Designing an antibody Fv against a Propionispira DUF1883 protein

The target was a DUF1883 domain-containing protein from Propionispira, or possibly one domain of it. Its binding site ran from a helical stretch, through the loop that follows, onto neighbouring strands.

Target sequence: MNFIKYDLGPVAGGNKVRVTLDIQANVMLMDRMNFSLYNDSLAFKYFGGYYKNSPVTIDVPDTDHWYVIIDLGGAAGPVKTTCSVIS

Starting Fv: VH: QVQLQQSGGGSVKPGGSLKLSCSASGFNISDSNFSWVRQTPEKRLEWVASMLKGGDTLYPDTVKGRFTISRDTVKNIVYLQMSSLRSEDTAMYYCVRYRGAYRYWGQGTTVTVSS VL: DVLLTQTPLSLPVSLGEQASISCRSSQSLFEFGYYSYLEWYLQKPGQSPKLLIYKASKRASGVPDRFSGSGSGTDFTLKISRVEAEDLGIYYCFQSGFTPNTFGGGTKLEIK

In silico complex, binder last:
Amino acid sequence: MNFIKYDLGPVAGGNKVRVTLDIQANVMLMDRMNFSLYNDSLAFKYFGGYYKNSPVTIDVPDTDHWYVIIDLGGAAGPVKTTCSVIS
Amino acid sequence: QVQLQQSGGGSVKPGGSLKLSCSASGFNISDSNFSWVRQTPEKRLEWVASMLKGGDTLYPDTVKGRFTISRDTVKNIVYLQMSSLRSEDTAMYYCVRYRGAYRYWGQGTTVTVSS
Amino acid sequence: DVLLTQTPLSLPVSLGEQASISCRSSQSLFEFGYYSYLEWYLQKPGQSPKLLIYKASKRASGVPDRFSGSGSGTDFTLKISRVEAEDLGIYYCFQSGFTPNTFGGGTKLEIK
């Protein structure tokens, strides 16, 4: 499974994550536990979904250690992405 | 290679207690999700406990309050403490490690609860 | 609780025949990326269960390509295109998206 991971570390609830990408993909915000489940091919919880347009903004619901995962659905090839925390 | 070696089974009377062990080698148990799955004499498989990497635990109502999954990260062992045992708890108990698309099962440990 | 109902309970087969096993869920299973999160296991006599299929349709490492899984939502199928002697045993479906996690009742694949 190919994905792009941004390890954001601690992020305060109420901030937002802004993601830019040049393809359509699933863009997901998940905590440490759910990233572990995603990575083990087990059912997991996340915020976000499938996006056709960039930029993508996802609200950070709680203060926690967060990851942004961009799941390419098996696609290969160069993909340009950025990820930042904004208030 | 990942290896899960189970021990601690046996026979007990109803109301008794047992502690099952799942000894891991080749990796640190704190880096994986684990579960315990039992197989009844009728060959039905039943999930009975999970421990997630962060230490969170989950149980079905059928064993909640009677079974406790735990770990010792120094000895590299995952445990299932079983108490208030009933005849319907008679089964082969497996520990299971989850890693990526892999599911590693121990060899199984038999627990028999009978008068 | 999510009930997984397997059919048939017993499936007698000749070597080289195709086999097909059904798993029906009492409610839709977790989905992501066009995959439903259902696993298939084979337990050979005297052995622990072994993963064959995850995410309903993906073969686990080392599983021969004669095994295929399909389905989504509530209806799932495991197919074996040409049954071999090492394929005999009990097949189970499994879901972990809901607590309690649940297995199907099993399907015994055996020689006619």

All structures here were predicted, and every change in binding was computed from them rather than measured. Binder residues carry the label VH or VL, and unlabelled residues belong to the target. Numbering is sequential along each chain and follows no antibody scheme.

At the outset, VH lay against the helical stretch around M33, S36 and D40, while VL covered loop residues S41 to Y46 and reached N26, M28 and D71 on the strands. Each mutant was made from, and compared with, the best design so far, which we will call the reference.

1. The first mutant was VH K53Y + VL K58Y. The VH lysine, in CDR-H2, had rested on S36, and the VL lysine had no steady contact. In the presence of these mutations, predicted binding appeared enhanced. VH Y53 lay against both R32 and S36, and VH D56 settled on M33, while VL Y58 only grazed G73. Broader cover of the helix by a ring was a plausible reason, though neither mutation was tested alone. Both were carried forward.

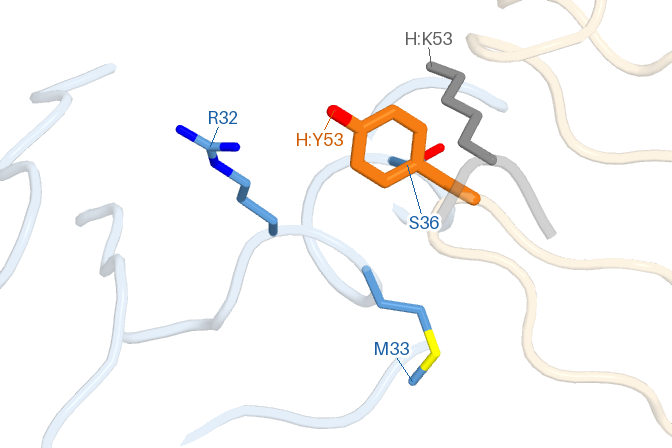
VH K53Y beside target R32, M33 and S36, with the old side chain in gray, the new one in orange and target residues in blue. Only one of the repeated predictions is pictured each time, with dashes for its possible hydrogen bonds; a bond that most other predictions lack is treated as absent in the text.

2. Next came VH Y53Q + VH R99Y. The tyrosine had covered R32 and S36, and the CDR-H3 arginine had brushed D40. This variant was predicted to engage the target less strongly than the reference did. VH Q53 hydrogen-bonded to S36 but gave up R32, and VH D56 left M33. VH Y99 stayed at the fringe of D40. The new hydrogen bond probably did not repay the lost packing.

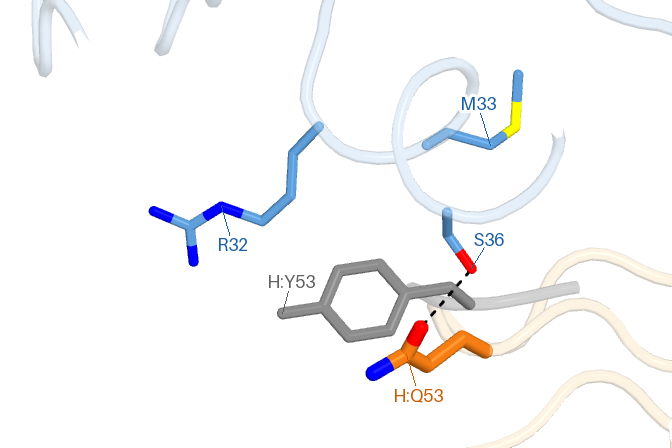
VH Y53Q with target R32, M33 and S36.

3. VL E39Q + VL Y58S changed a glutamate that had skimmed S41 and L42 and a tyrosine that had grazed G73. For this variant, the computed strength of binding shrank. VL Q39 kept only a faint touch on S41, and VL S58 had no steady partner. VH shifted too: despite some new packing, VH L52 and VH D56 left M33, and VH R103 lost its hydrogen bond to the S41 backbone. These marginal positions may have helped to seat the Fv as a whole.

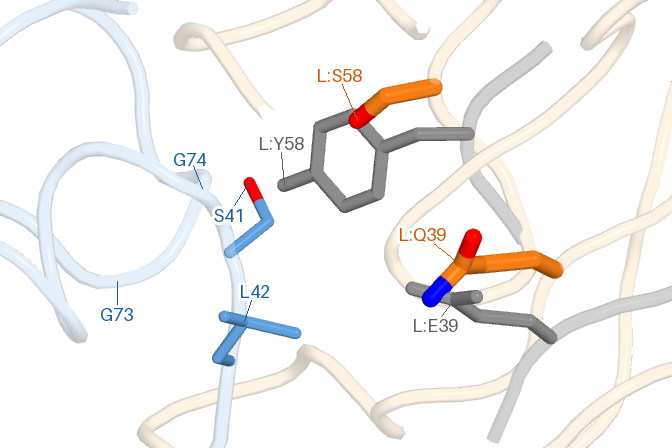
VL E39Q + VL Y58S with target S41, L42, G73 and G74.

4. In VH R99Y + VL G33Y, the arginine had brushed D40, and the CDR-L1 glycine had hydrogen-bonded to Y46 through its backbone. Following these mutations, the binder was expected to bind about as tightly as the reference. VL Y33 leaned on Y50 and gave up the bond to Y46, perhaps an even trade, while VH Y99 added no contact. The reference stayed as it was.

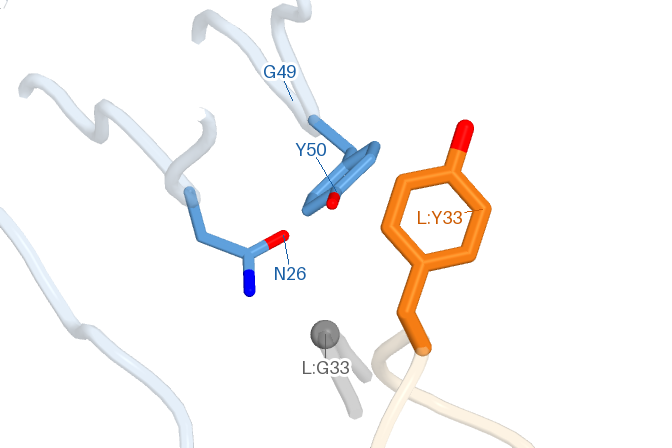
VL G33Y with target N26, G49 and Y50, the old binder laid onto the new pose.

5. VH R99Y + VH G100R altered two neighbours in CDR-H3, the arginine at the edge of D40 and a glycine whose backbone had hydrogen-bonded to it. In the presence of this pair, modelled binding appeared enhanced. The contacts did not explain why: VH R100 kept the same backbone bond, VH Y99 remained marginal, and VH Y98 slipped off D40. A positive charge may have been better placed at VH position 100 to complement the acidic D40, but that mutation was never isolated. Both entered the reference.

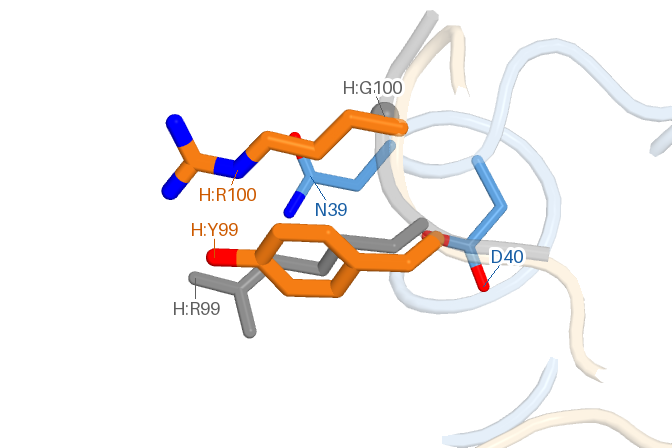
VH R99Y + VH G100R with target N39 and D40.

6. In VH N33H + VL S96H, the CDR-H1 asparagine had hydrogen-bonded to S36 and D40, and the CDR-L3 serine had just reached L42 and A43. This variant engaged the target less strongly than the reference did, according to the prediction. Both histidines added packing, but VH H33 kept only the bond to S36, while VH L52 left L37 and VH D56 left M33. The extra bulk seemingly did not make up for those losses.

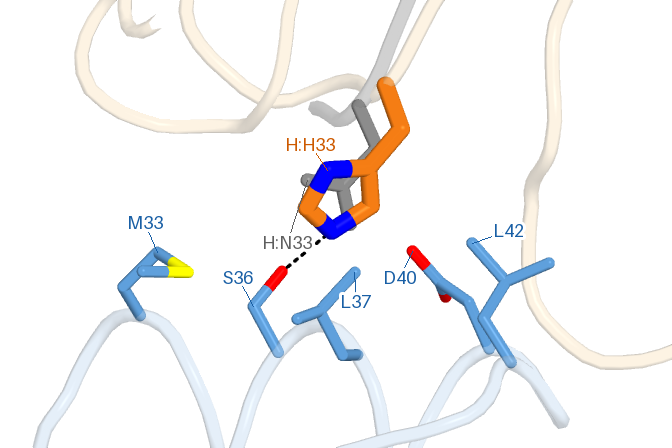
VH N33H with target M33, S36, L37, D40 and L42.

7. VL F30Y + VL F32V took us to CDR-L1. VL F30 had rested on A43 and F44, and VL F32 had nestled among N26, M28, F44, Y46 and D71. For this variant, the predicted strength of binding persisted. VL Y30 added a hydrogen bond to the F44 backbone, VL V32 held only F44 and Y46, and VL K55 left S41. Either gain and loss cancelled, or the large ring mattered less than its contacts suggested. Neither mutation was kept.

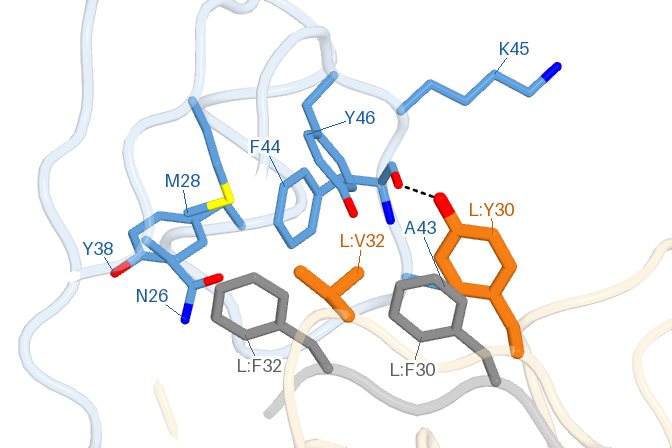
VL F30Y + VL F32V with target residues including N26, M28, A43, F44 and Y46.

8. VH N33F + VL F32N replaced the asparagine bonded to S36 and D40, and that same ring between the strands and the loop. Following these mutations, the binder was expected to hold the target about as tightly as the reference. VH F33 lay on L37 and L42, and VL N32 only skimmed A43, F44 and K45. VH Y53 left R32 and hydrogen-bonded to D40 and the S36 backbone, possibly standing in for the missing asparagine. The reference was unchanged.

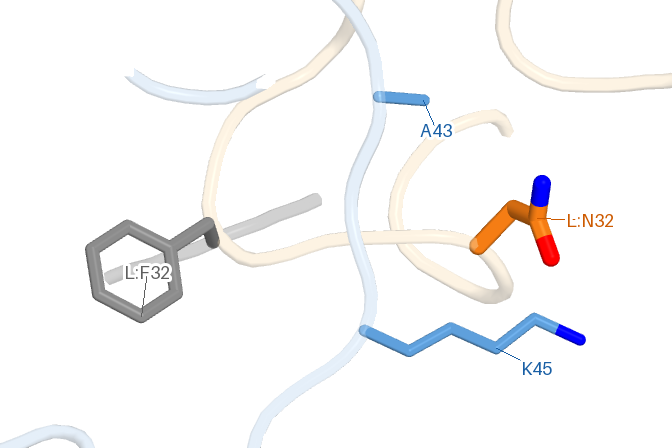
VL F32N with target A43 and K45, the old binder laid onto the new pose.

9. In VH Y98T + VL F32W, the CDR-H3 tyrosine had pressed on L42, and the phenylalanine had occupied the patch around M28 and Y46. In the presence of these mutations, predicted binding appeared greatly diminished. Yet VH T98 touched D40 and L42, and VL W32 kept its predecessor's partners and added Y38, so the contacts gave no clear explanation. Threonine may have left a gap, or tryptophan may have crowded its site.

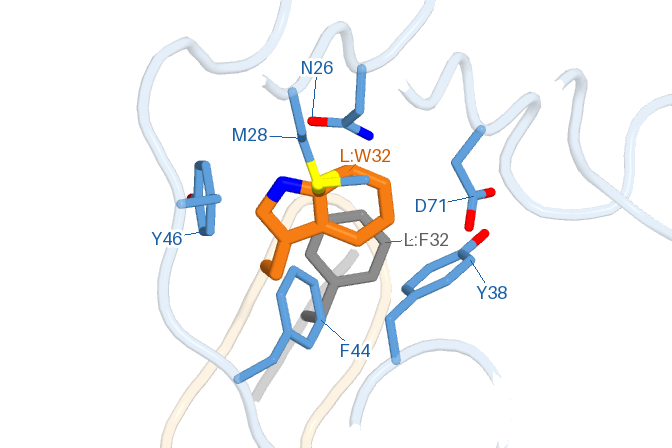
VL F32W with target N26, M28, Y38, F44, Y46 and D71.

10. VH R100D + VL G97L changed the arginine whose backbone had bonded to D40 and a CDR-L3 glycine that had grazed A43. This variant was computed to engage the target far less strongly than the reference did. The backbone bond survived and VL L97 stayed marginal. Some contacts formed elsewhere, but VH R103 and VL Y54 both let go of S41. Repulsion between the new aspartate and D40 was a likely cause, although replacing the glycine could also have strained CDR-L3.

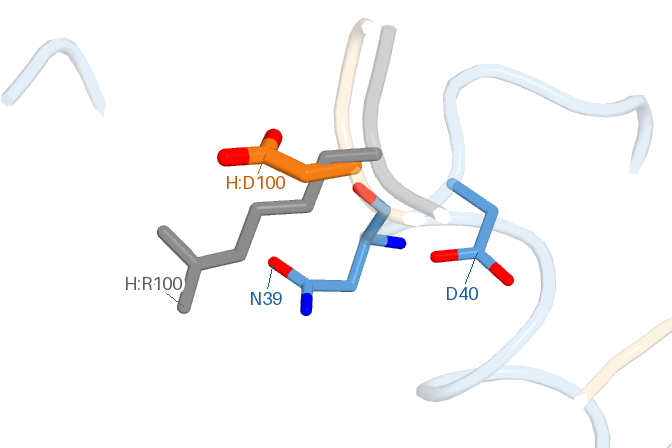
VH R100D with target N39 and D40.

11. VL Y35Q + VL Y37G replaced two CDR-L1 tyrosines. The first had brushed G73 and G74, and the second had lain across S41, L42 and A43. For this variant, the modelled strength of binding shrank. VL Q35 found F44, which VL F32 released, and VL G37 scarcely reached A43. Glycine has no side chain, so uncovering the target loop probably contributed.

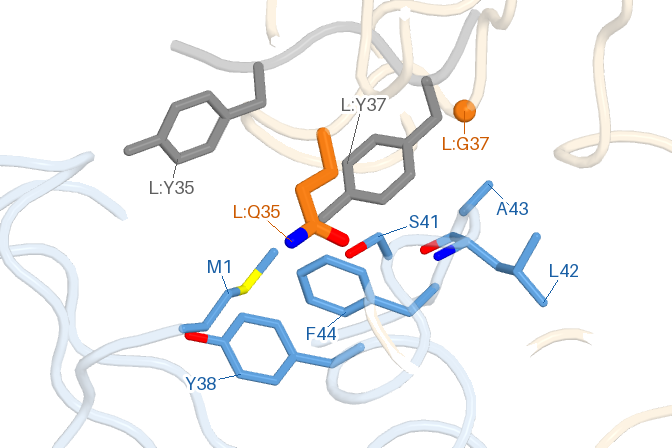
VL Y35Q + VL Y37G with target residues including S41, L42, A43 and F44, the old binder laid onto the new pose.

12. In VL F32N + VL G33H, the phenylalanine had sat among N26, M28, F44, Y46 and D71, while the glycine by now had no steady contact. Following these mutations, the binder was predicted to bind more tightly. VL N32 hydrogen-bonded to N26 and rested on Y46, VL H33 lay against Y50, VL Y34 gained A25, and VH Y98 returned to D40. VL F32N and a ring facing Y50 had each appeared in earlier mutants without a net gain, so the two may have worked together here. Both were carried forward.

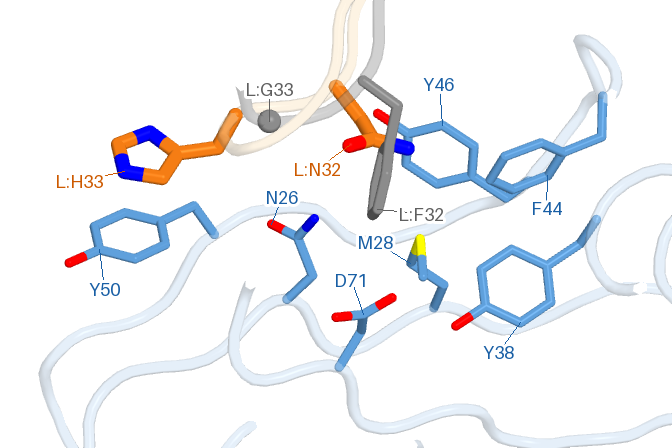
VL F32N + VL G33H with target residues including N26, M28, Y46 and Y50.

13. VH G54D + VL E31Q changed two residues with no steady target contact. In the presence of this pair, computed binding appeared diminished. VH D54 took over M33 from VH D56, and VL Q31 brushed A43 and F44 as VL F30 lost both. Dislodging that ring may have outweighed the new contacts that VL N32 made with N26 and F44.

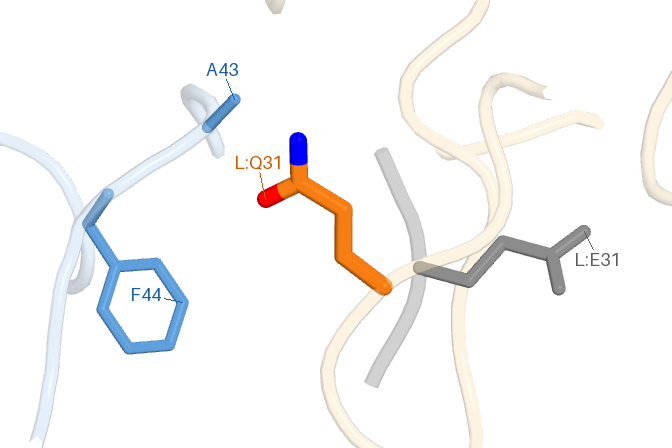
VL E31Q with target A43 and F44.

14. In VH Y53W + VL Y37I, one tyrosine had covered R32 and S36, and the other S41, L42 and A43. This variant was predicted to engage the target less strongly than the reference did. VH W53 added M33 as VH D56 lost it. VL I37 kept L42 and A43 but missed S41, and VL F30 came off A43. A shorter aliphatic side chain perhaps could not span the loop, though the tryptophan may have shared the blame.

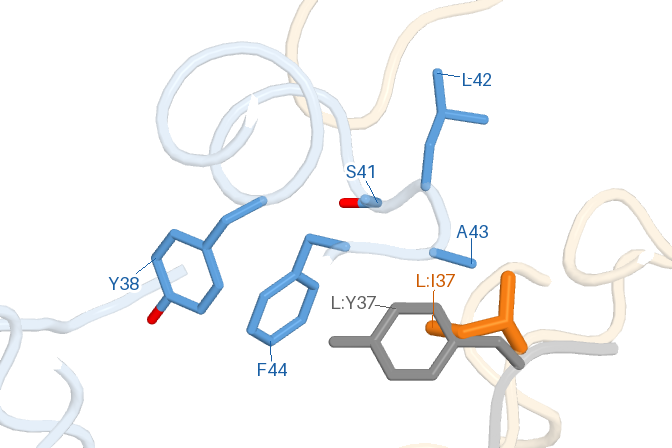
VL Y37I with target Y38, S41, L42, A43 and F44.

15. VH Y53R + VL Y37L changed the same tyrosines, on the helix and on the loop. For this variant, the predicted strength of binding shrank sharply. VH R53 only grazed S36, VL L37 also missed S41, and VL F30 left A43 and F44. The arginine may have been repelled by R32, loosening the hold on the helix just as the loop lost cover.

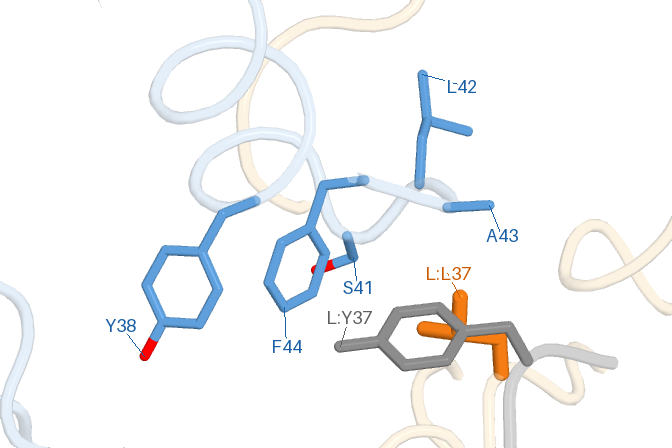
VL Y37L with target Y38, S41, L42, A43 and F44.

The best design overall was mutant 12, which carried VH K53Y + VH R99Y + VH G100R + VL F32N + VL G33H + VL K58Y. It was predicted to bind far better than the starting Fv, and its interface was modelled with confidence.

Final Fv: VH: QVQLQQSGGGSVKPGGSLKLSCSASGFNISDSNFSWVRQTPEKRLEWVASMLYGGDTLYPDTVKGRFTISRDTVKNIVYLQMSSLRSEDTAMYYCVRYYRAYRYWGQGTTVTVSS VL: DVLLTQTPLSLPVSLGEQASISCRSSQSLFENHYYSYLEWYLQKPGQSPKLLIYKASYRASGVPDRFSGSGSGTDFTLKISRVEAEDLGIYYCFQSGFTPNTFGGGTKLEIK

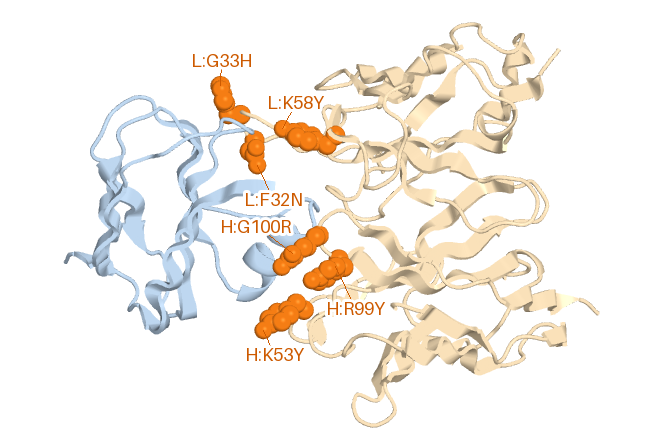
The final complex, with the target in pale blue, the binder in pale orange and side chains that differ from the start as orange spheres.

So what did this target want? Mutations always came in pairs, which makes each preference an inference. Along the helix, the predictions favored tyrosine at VH 53 over R32 and S36, with VH L52 and VH D56 on M33. Around D40, they favored hydrogen bonds from VH N33, VH R103 and the backbone of VH 100, preferably with arginine there. Phenylalanine at VH 33 was tolerated when VH Y53 took over the bonds.

On the loop from S41 to F44, the predictions favored aromatic cover from VH Y98, VL F30 and VL Y37. Toward the strands, they favored a small hydrogen-bonding residue at VL 32 facing N26, together with histidine at VL 33 against Y50, while VL Y34 and VL Y35 reached A25 and D71 to G73.

They argued against an acidic side chain near D40, a flexible polar or positive one at VH 53, the loss of the ring at VL 37 or possibly VH 98, and changes at the edges that pulled the binder away from S41, A43 or F44.